A nanobody against a helical face of D-dopachrome decarboxylase

A protein surface that mixes acids, bases and exposed nonpolar groups poses a double problem: a partner must shield the greasy parts from water while giving each nearby charge a tolerable neighbor. The site considered here, on D-dopachrome decarboxylase from Neoheterodontei, is such a surface, formed by helices and an adjoining loop. The binder is a nanobody. All structures and effects on binding are computed estimates, and none has been tested by experiment.

Target sequence: MPLCFIYTNLKSECFGEDFEENFISCLADTLSKPKDRITVILNAGSRMTYAGEKQDGVLCQIHSIGVFDQERNPDYFHKLCSWLSAETKLEPSRITLQFIDLPAHMVKKGL

Starting nanobody: EVQLVESGGGLVQAGGSLRLSCVASGINIKGKLMAWYRQPPGNERDWVATIYRDKTVYADSVKGRFTVSRDNAKNTLYLQMNSLEPEDTATYYCWDFKGDIWGQGTLVTVSS

Residues are numbered sequentially along each chain, without an antibody numbering scheme. Every swap is in the nanobody, and each design is made from, and compared with, the working design, the best obtained up to that point.

At the outset, the nanobody's Leu33 in CDR1 and Tyr52 in CDR2 cover target Trp83 and Ala86. From CDR3, Trp95 lies against target His78 and Ser82, and Phe97 against target Lys79 and Trp83. Framework residues reach target His78, Glu91 and Pro92.

The first design changes Leu33 to Lys, Thr56 to Asn, Tyr58 to Ser and Asp100 to Asn. It is predicted to be strongly deleterious, and the complex can no longer be modelled reliably. Thr56 and Tyr58 only graze the target, whereas Leu33 sits on its Trp83 and Ala86. Placing a charged amine on that nonpolar patch is a plausible cause, though the four swaps cannot be separated.

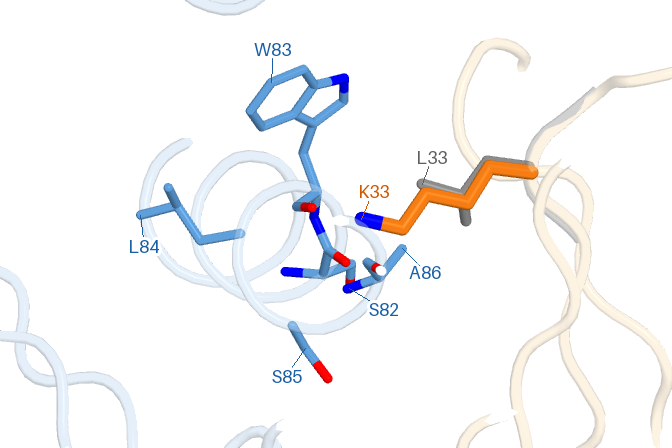
Leu33 to Lys, overlaid on the earlier pose near target Trp83 and Ala86, with the old side chain gray, the new one orange and target residues blue. Each close-up shows one of several predicted models, with close polar atoms joined by dashes; the discussion ignores those that don't recur across predictions.

Swapping Lys55 to Asp in CDR2 is computed to be favorable. The lysine forms a salt bridge with target Glu87 and a hydrogen bond to its backbone, but also lies against target Lys89, a like charge. Aspartate gives up Glu87 and pairs with Lys89. Since the nanobody's Arg53 already serves Glu87, the reversal probably distributes the charges better, with a partner for each. Asp55 enters the working design.

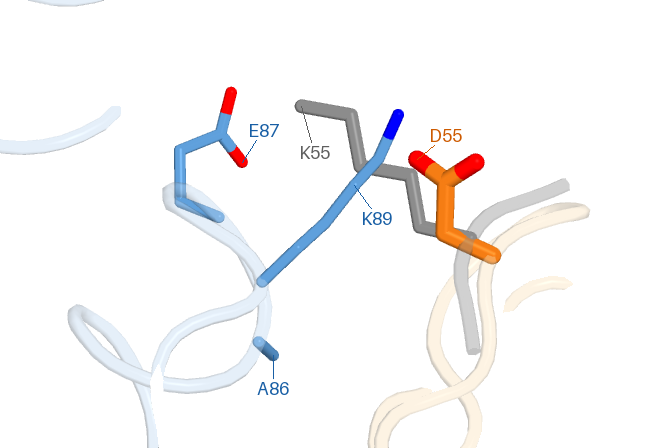
Lys55 to Asp, with target Glu87 and Lys89.

With Phe97 to Trp in CDR3, predicted affinity increases. Tryptophan keeps the contacts with target Lys79 and Trp83, extends to target Cys26 and adds a hydrogen bond to the Lys79 backbone. The backbone of the nanobody's Lys98 now bonds to Lys79 as well. An indole offers more surface than a phenyl ring and carries an NH donor, and both features appear useful here. The swap is kept.

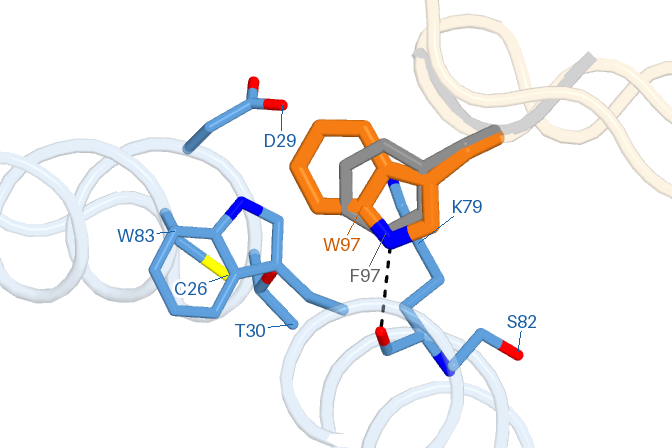
Phe97 to Trp, with target Cys26, Lys79 and Trp83.

The next design combines Lys32 to Glu in CDR1 with Lys98 to Arg, Gly99 to Asn and Asp100 to Ser in CDR3. The modelled interface improves. Serine replaces a carboxylate lying close to target Asp75 with a hydroxyl that hydrogen-bonds to it, and arginine preserves the salt bridge to target Asp29. Positions 32 and 99 make no lasting contact before or after, while the nanobody's Leu33, Tyr52 and Trp95 gain contact with the helix. Relief of repulsion is an attractive explanation, but the credit belongs to the group, and all four swaps are carried forward.

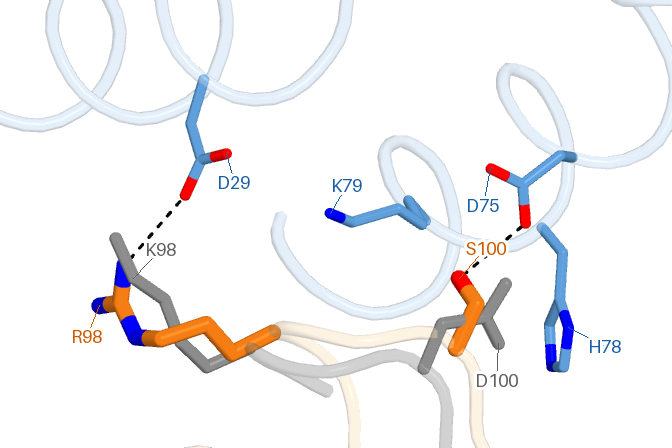
Lys98 to Arg and Asp100 to Ser, with target Asp29, Asp75 and Lys79.

Changing Gly31 to Asn, Thr56 to Ile, Trp97 to Phe and Arg98 to Lys is computed to be unfavorable. Phenylalanine loses target Cys26 and the added hydrogen bond, and lysine, in this model, does not bridge to target Asp29. Neither Asn31 nor Ile56 engages the target. The result agrees with the earlier comparison of Phe and Trp, although the other swaps may contribute. The working design stands.

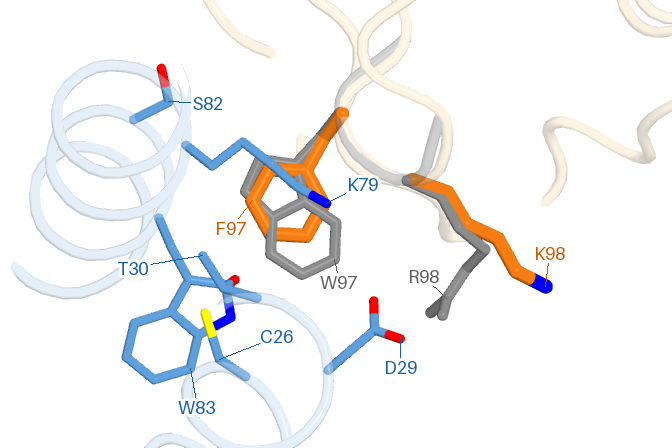
Trp97 to Phe and Arg98 to Lys, with target Cys26, Asp29, Lys79 and Trp83.

When Trp95 alone is changed to Thr, predicted affinity decreases sharply, and no dependable binding geometry emerges. In the working design this CDR3 indole spans target His78, Lys79 and Ser82. A short, branched threonine could cover little of that stretch, which suggests that the ring is a main support of the interface.

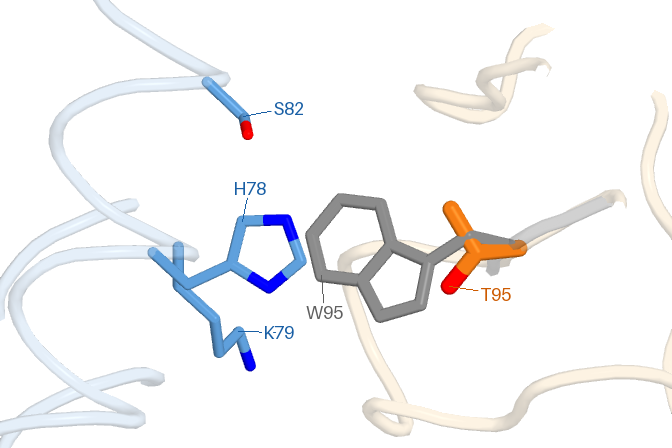
Trp95 to Thr, overlaid on the earlier pose beside target His78, Lys79 and Ser82.

Asp55 to Lys, Trp97 to Tyr, Arg98 to Lys and Ser100 to Asn together are predicted to be highly deleterious. Lys55 returns to target Glu87 at the cost of the salt bridge with target Lys89. Tyrosine still meets target Lys79 and Trp83, but without the hydrogen bonds or the reach to Cys26. The links from position 98 to target Asp29 and from position 100 to target Asp75 also lapse, so the loss is probably cumulative.

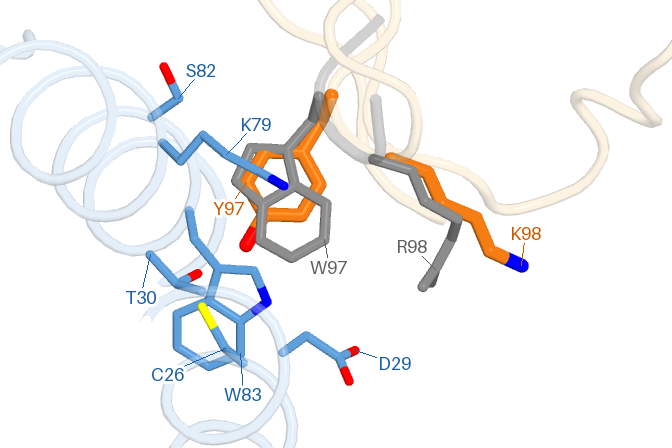
Trp97 to Tyr and Arg98 to Lys, with target Cys26, Asp29, Lys79 and Trp83.

The modelled interface deteriorates with the single swap of Trp97 to His. Histidine still hydrogen-bonds to the backbone of target Lys79, but its smaller ring reaches neither Cys26 nor Trp83 of the target. A donor alone thus seems insufficient, and the breadth of the indole appears to matter. Trp97 stays.

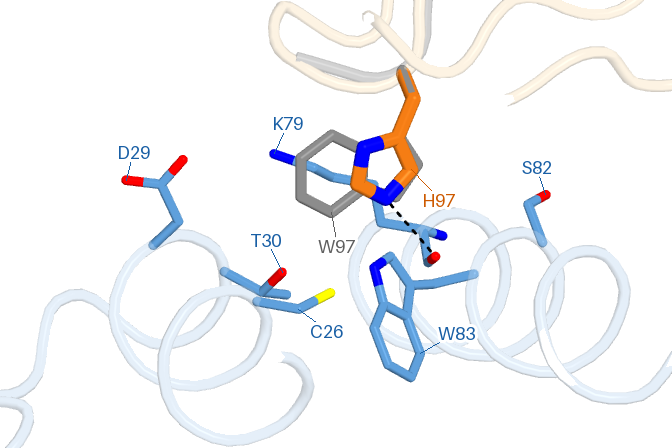
Trp97 to His, with target Cys26, Lys79 and Trp83.

Thr56 to Lys, in CDR2, is predicted to be neutral. Threonine only brushes target Lys89, and lysine makes no persistent contact. The new charge presumably remains in solvent, where it matters little, and the swap is not adopted.

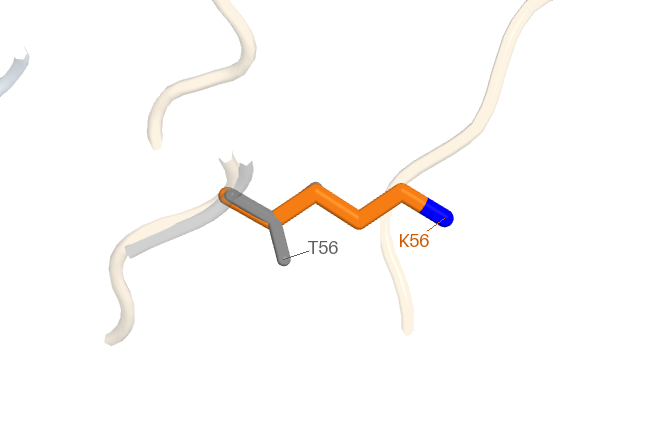
Thr56 to Lys, with no target residue near enough to be drawn.

Replacing Tyr58 with Leu likewise leaves predicted affinity essentially unchanged. Either residue has only glancing contact with target Glu91, so the aromatic ring seems to contribute little to recognition. The working design retains tyrosine.

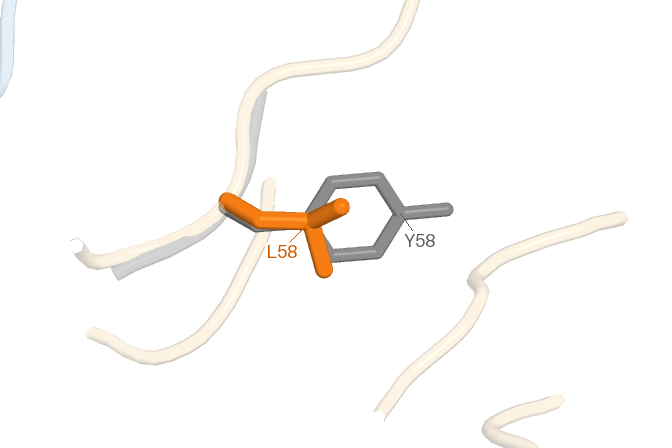
Tyr58 to Leu, with no target residue within drawing range.

A design with Tyr52 to Trp, Val57 to Trp, Trp95 to Ser and Trp97 to Leu is computed to be very unfavorable, and its placement on the target is uncertain. It removes both CDR3 indoles from the helix while adding bulk beside target Trp83, Ala86 and Lys89. Given the threonine result, shrinking position 95 might suffice to explain this, and the larger CDR2 residues cannot be judged separately.

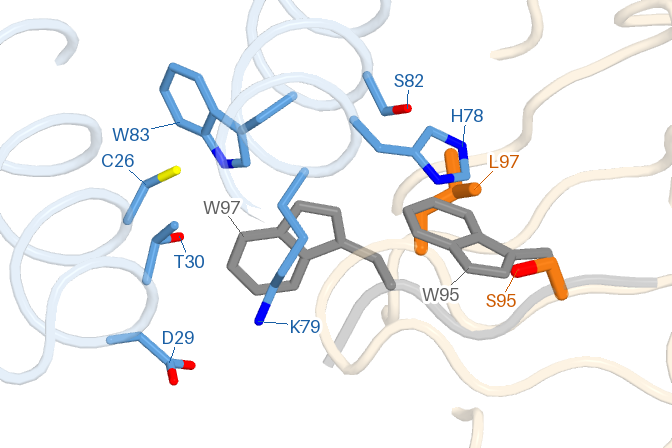
Trp97 to Leu and Trp95 to Ser, overlaid on the earlier pose near target His78, Lys79, Ser82 and Trp83.

Predicted affinity falls steeply for Tyr52 to Trp, Val57 to Met, Trp97 to Gln and Arg98 to His, again without a trustworthy model of the complex. Trp95 is present here, so it cannot secure the interface by itself. Glutamine lacks the ring that covers target Cys26 and Trp83, and histidine, short and mostly uncharged, is a poor partner for target Asp29. Crowding in CDR2 may add to these likely losses.

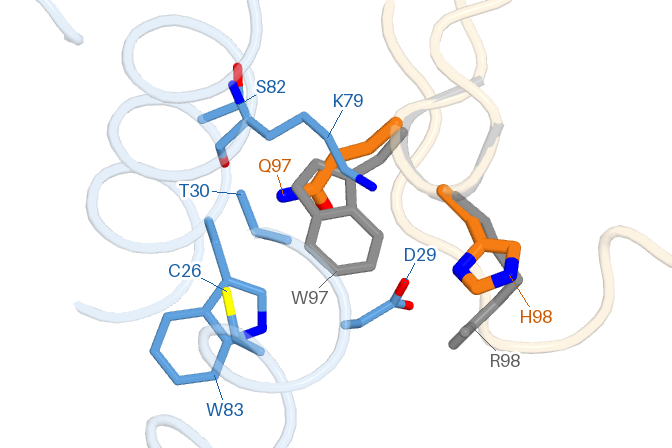
Trp97 to Gln and Arg98 to His, overlaid on the earlier pose near target Cys26, Asp29 and Trp83.

Thr50 to Pro, in CDR2, makes the modelled interface deteriorate markedly. The direct contact is marginal in both cases, with target Ala86 before and Ser85 after, and explains little. Elsewhere, Arg98 loses its bonds to target Asp29 and Lys79, Tyr52 loses packing against target Trp83, and Val57 gains contact with target Leu90 and Glu91. Proline restricts the backbone and lacks an amide hydrogen, so it may distort the strand and shift the whole nanobody.

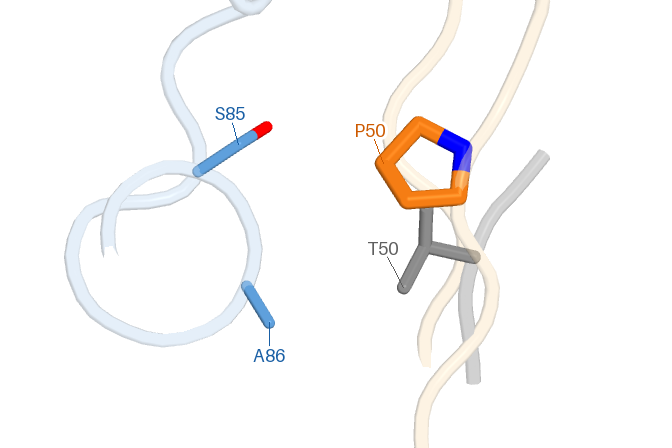
Thr50 to Pro, with target Ser85 and Ala86.

The combination of Tyr52 to Phe, Arg53 to Pro, Trp95 to Phe and Ser100 to Thr is predicted to be severely deleterious, leaving no credible docked arrangement. Proline cannot replace the salt bridge from Arg53 to target Glu87 and may bend CDR2, while phenylalanine at 95 offers the helix less surface. The hydrogen bonds to target Trp83 and Asp75 are also at stake, and no one swap can be blamed.

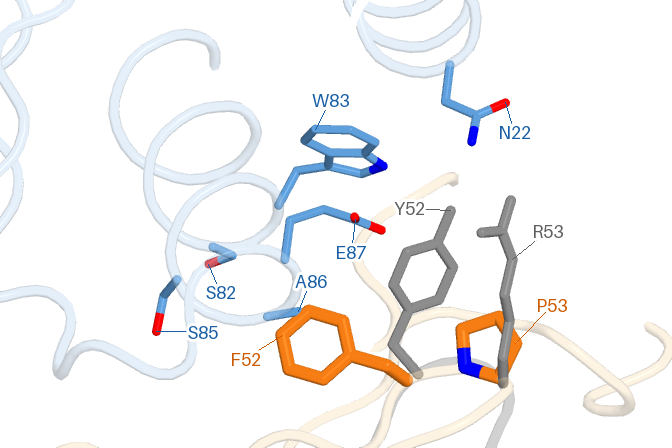
Tyr52 to Phe and Arg53 to Pro, overlaid on the earlier pose near target Trp83, Ala86 and Glu87.

Taken alone, Tyr52 to Phe is computed to be neutral. The hydrogen bond to target Trp83 disappears, but the ring still rests against Trp83 and Ala86. The hydroxyl therefore seems dispensable, and its removal is unlikely to account for the preceding result. The working design keeps Tyr52.

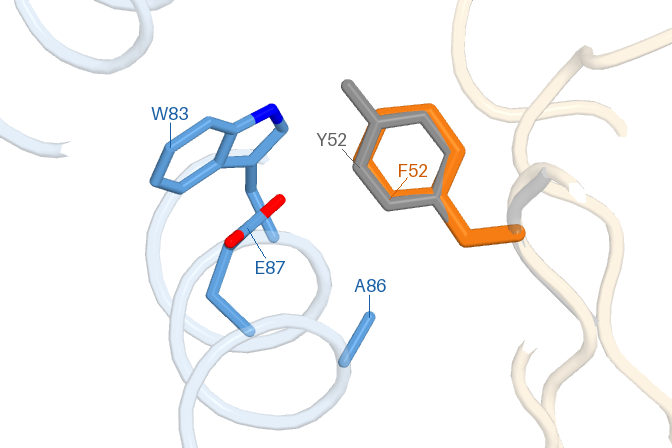
Tyr52 to Phe, with target Trp83, Ala86 and Glu87.

With Asp55 to Lys, Trp97 to His, Arg98 to Lys and Ser100 to Asp, predicted affinity decreases greatly. Histidine keeps hydrogen bonds to target Lys79 but loses Cys26 and Trp83. The salt bridges to target Lys89 and Asp29 are gone, and Asp100 again faces target Asp75. The drop exceeds that for His97 alone, consistent with a further cost from the altered charge pairing.

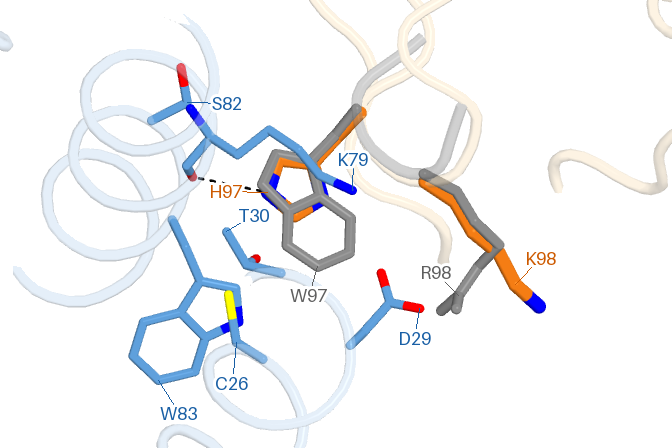
Trp97 to His and Arg98 to Lys, with target Cys26, Asp29, Lys79 and Trp83.

Val57 to Leu, in CDR2, has no appreciable effect on predicted affinity. Both side chains lie along target Lys89, whose methylene groups suit an aliphatic neighbor. The nanobody's Tyr52 loses some packing with target Trp83, at no evident net cost. Valine is retained.

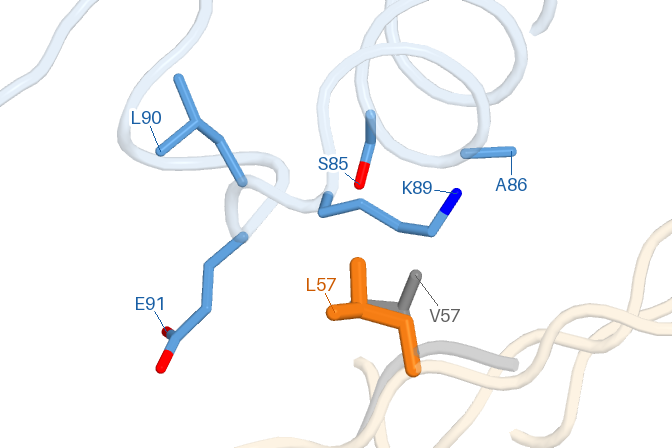
Val57 to Leu, with target Lys89, Leu90 and Glu91.

Four conservative-looking swaps, Tyr52 to Phe, Asp55 to Glu, Tyr58 to Ile and Trp95 to Tyr, are computed to be strongly unfavorable, and the model cannot place the nanobody with assurance. Phe52 is tolerated alone, as is a different aliphatic residue at 58. Suspicion thus falls on the smaller ring at 95, against target His78, Lys79 and Ser82, or on the longer acid facing target Lys89. Neither is isolated.

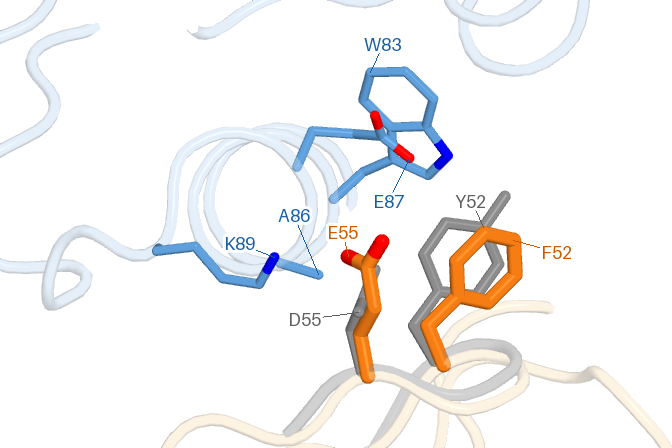
Tyr52 to Phe and Asp55 to Glu, overlaid on the earlier pose near target Trp83, Ala86 and Lys89.

The modelled interface deteriorates substantially with Trp97 to Gln, Arg98 to Lys, Asn99 to Thr and Ser100 to Asp. Glutamine hydrogen-bonds to the backbone of target Lys79 but leaves Cys26 and Trp83 without the indole. Lys98 misses target Asp29, and Thr99 stays clear of the target. Asp100 touches target Lys79 yet sits near Asp75, while the nanobody's Asp55 comes close to target Glu87. Lost packing and repulsion between acids probably act together.

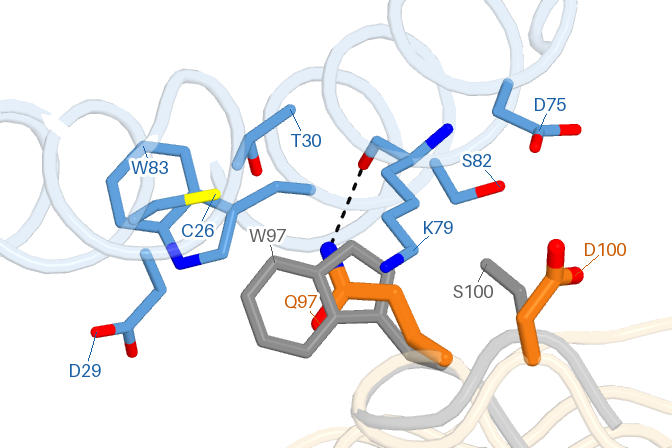
Trp97 to Gln and Ser100 to Asp, with target Cys26, Asp75, Lys79 and Trp83.

The best design overall is therefore the fourth, which differs from the start by Lys32 to Glu, Lys55 to Asp, Phe97 to Trp, Lys98 to Arg, Gly99 to Asn and Asp100 to Ser. Its predicted affinity is far higher than that of the starting nanobody, and its interface is modelled with confidence.

Final nanobody: EVQLVESGGGLVQAGGSLRLSCVASGINIKGELMAWYRQPPGNERDWVATIYRDDTVYADSVKGRFTVSRDNAKNTLYLQMNSLEPEDTATYYCWDWRNSIWGQGTLVTVSS

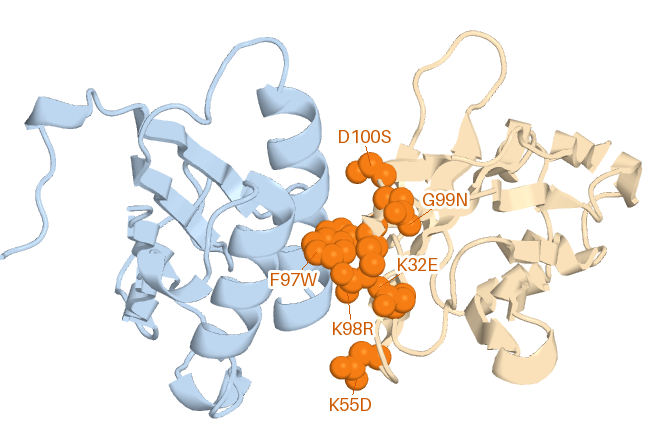
The final complex, with the target pale blue, the nanobody pale orange and the side chains that differ from the start as orange spheres.

For this target, the predictions favor broad aromatic coverage of the helix running from His78 to Ala86. The clearest preferences are for tryptophan at nanobody position 95, over target His78, Lys79 and Ser82, and at 97, where it joins target Cys26, Lys79 and Trp83 and supplies a hydrogen bond. Leu33 and a ring at 52, either Tyr or Phe, complete the cover of target Trp83. The nanobody's framework residues Tyr37, Trp47, Asp60 and Trp102 also make contact, but are never varied.

Around this core, the models favor a local match for each charge: Asp55 for target Lys89 and, on less direct evidence, Arg53 for target Glu87, Arg98 for target Asp29 and an uncharged Ser100 for target Asp75. Nanobody positions 56, 57 and 58 tolerate the single swaps tried, without predicted gain. The computed results argue against smaller side chains at 95 or 97, lysine at 55 and proline at 50 and, more tentatively, against a charge at 33 or an acid at 100.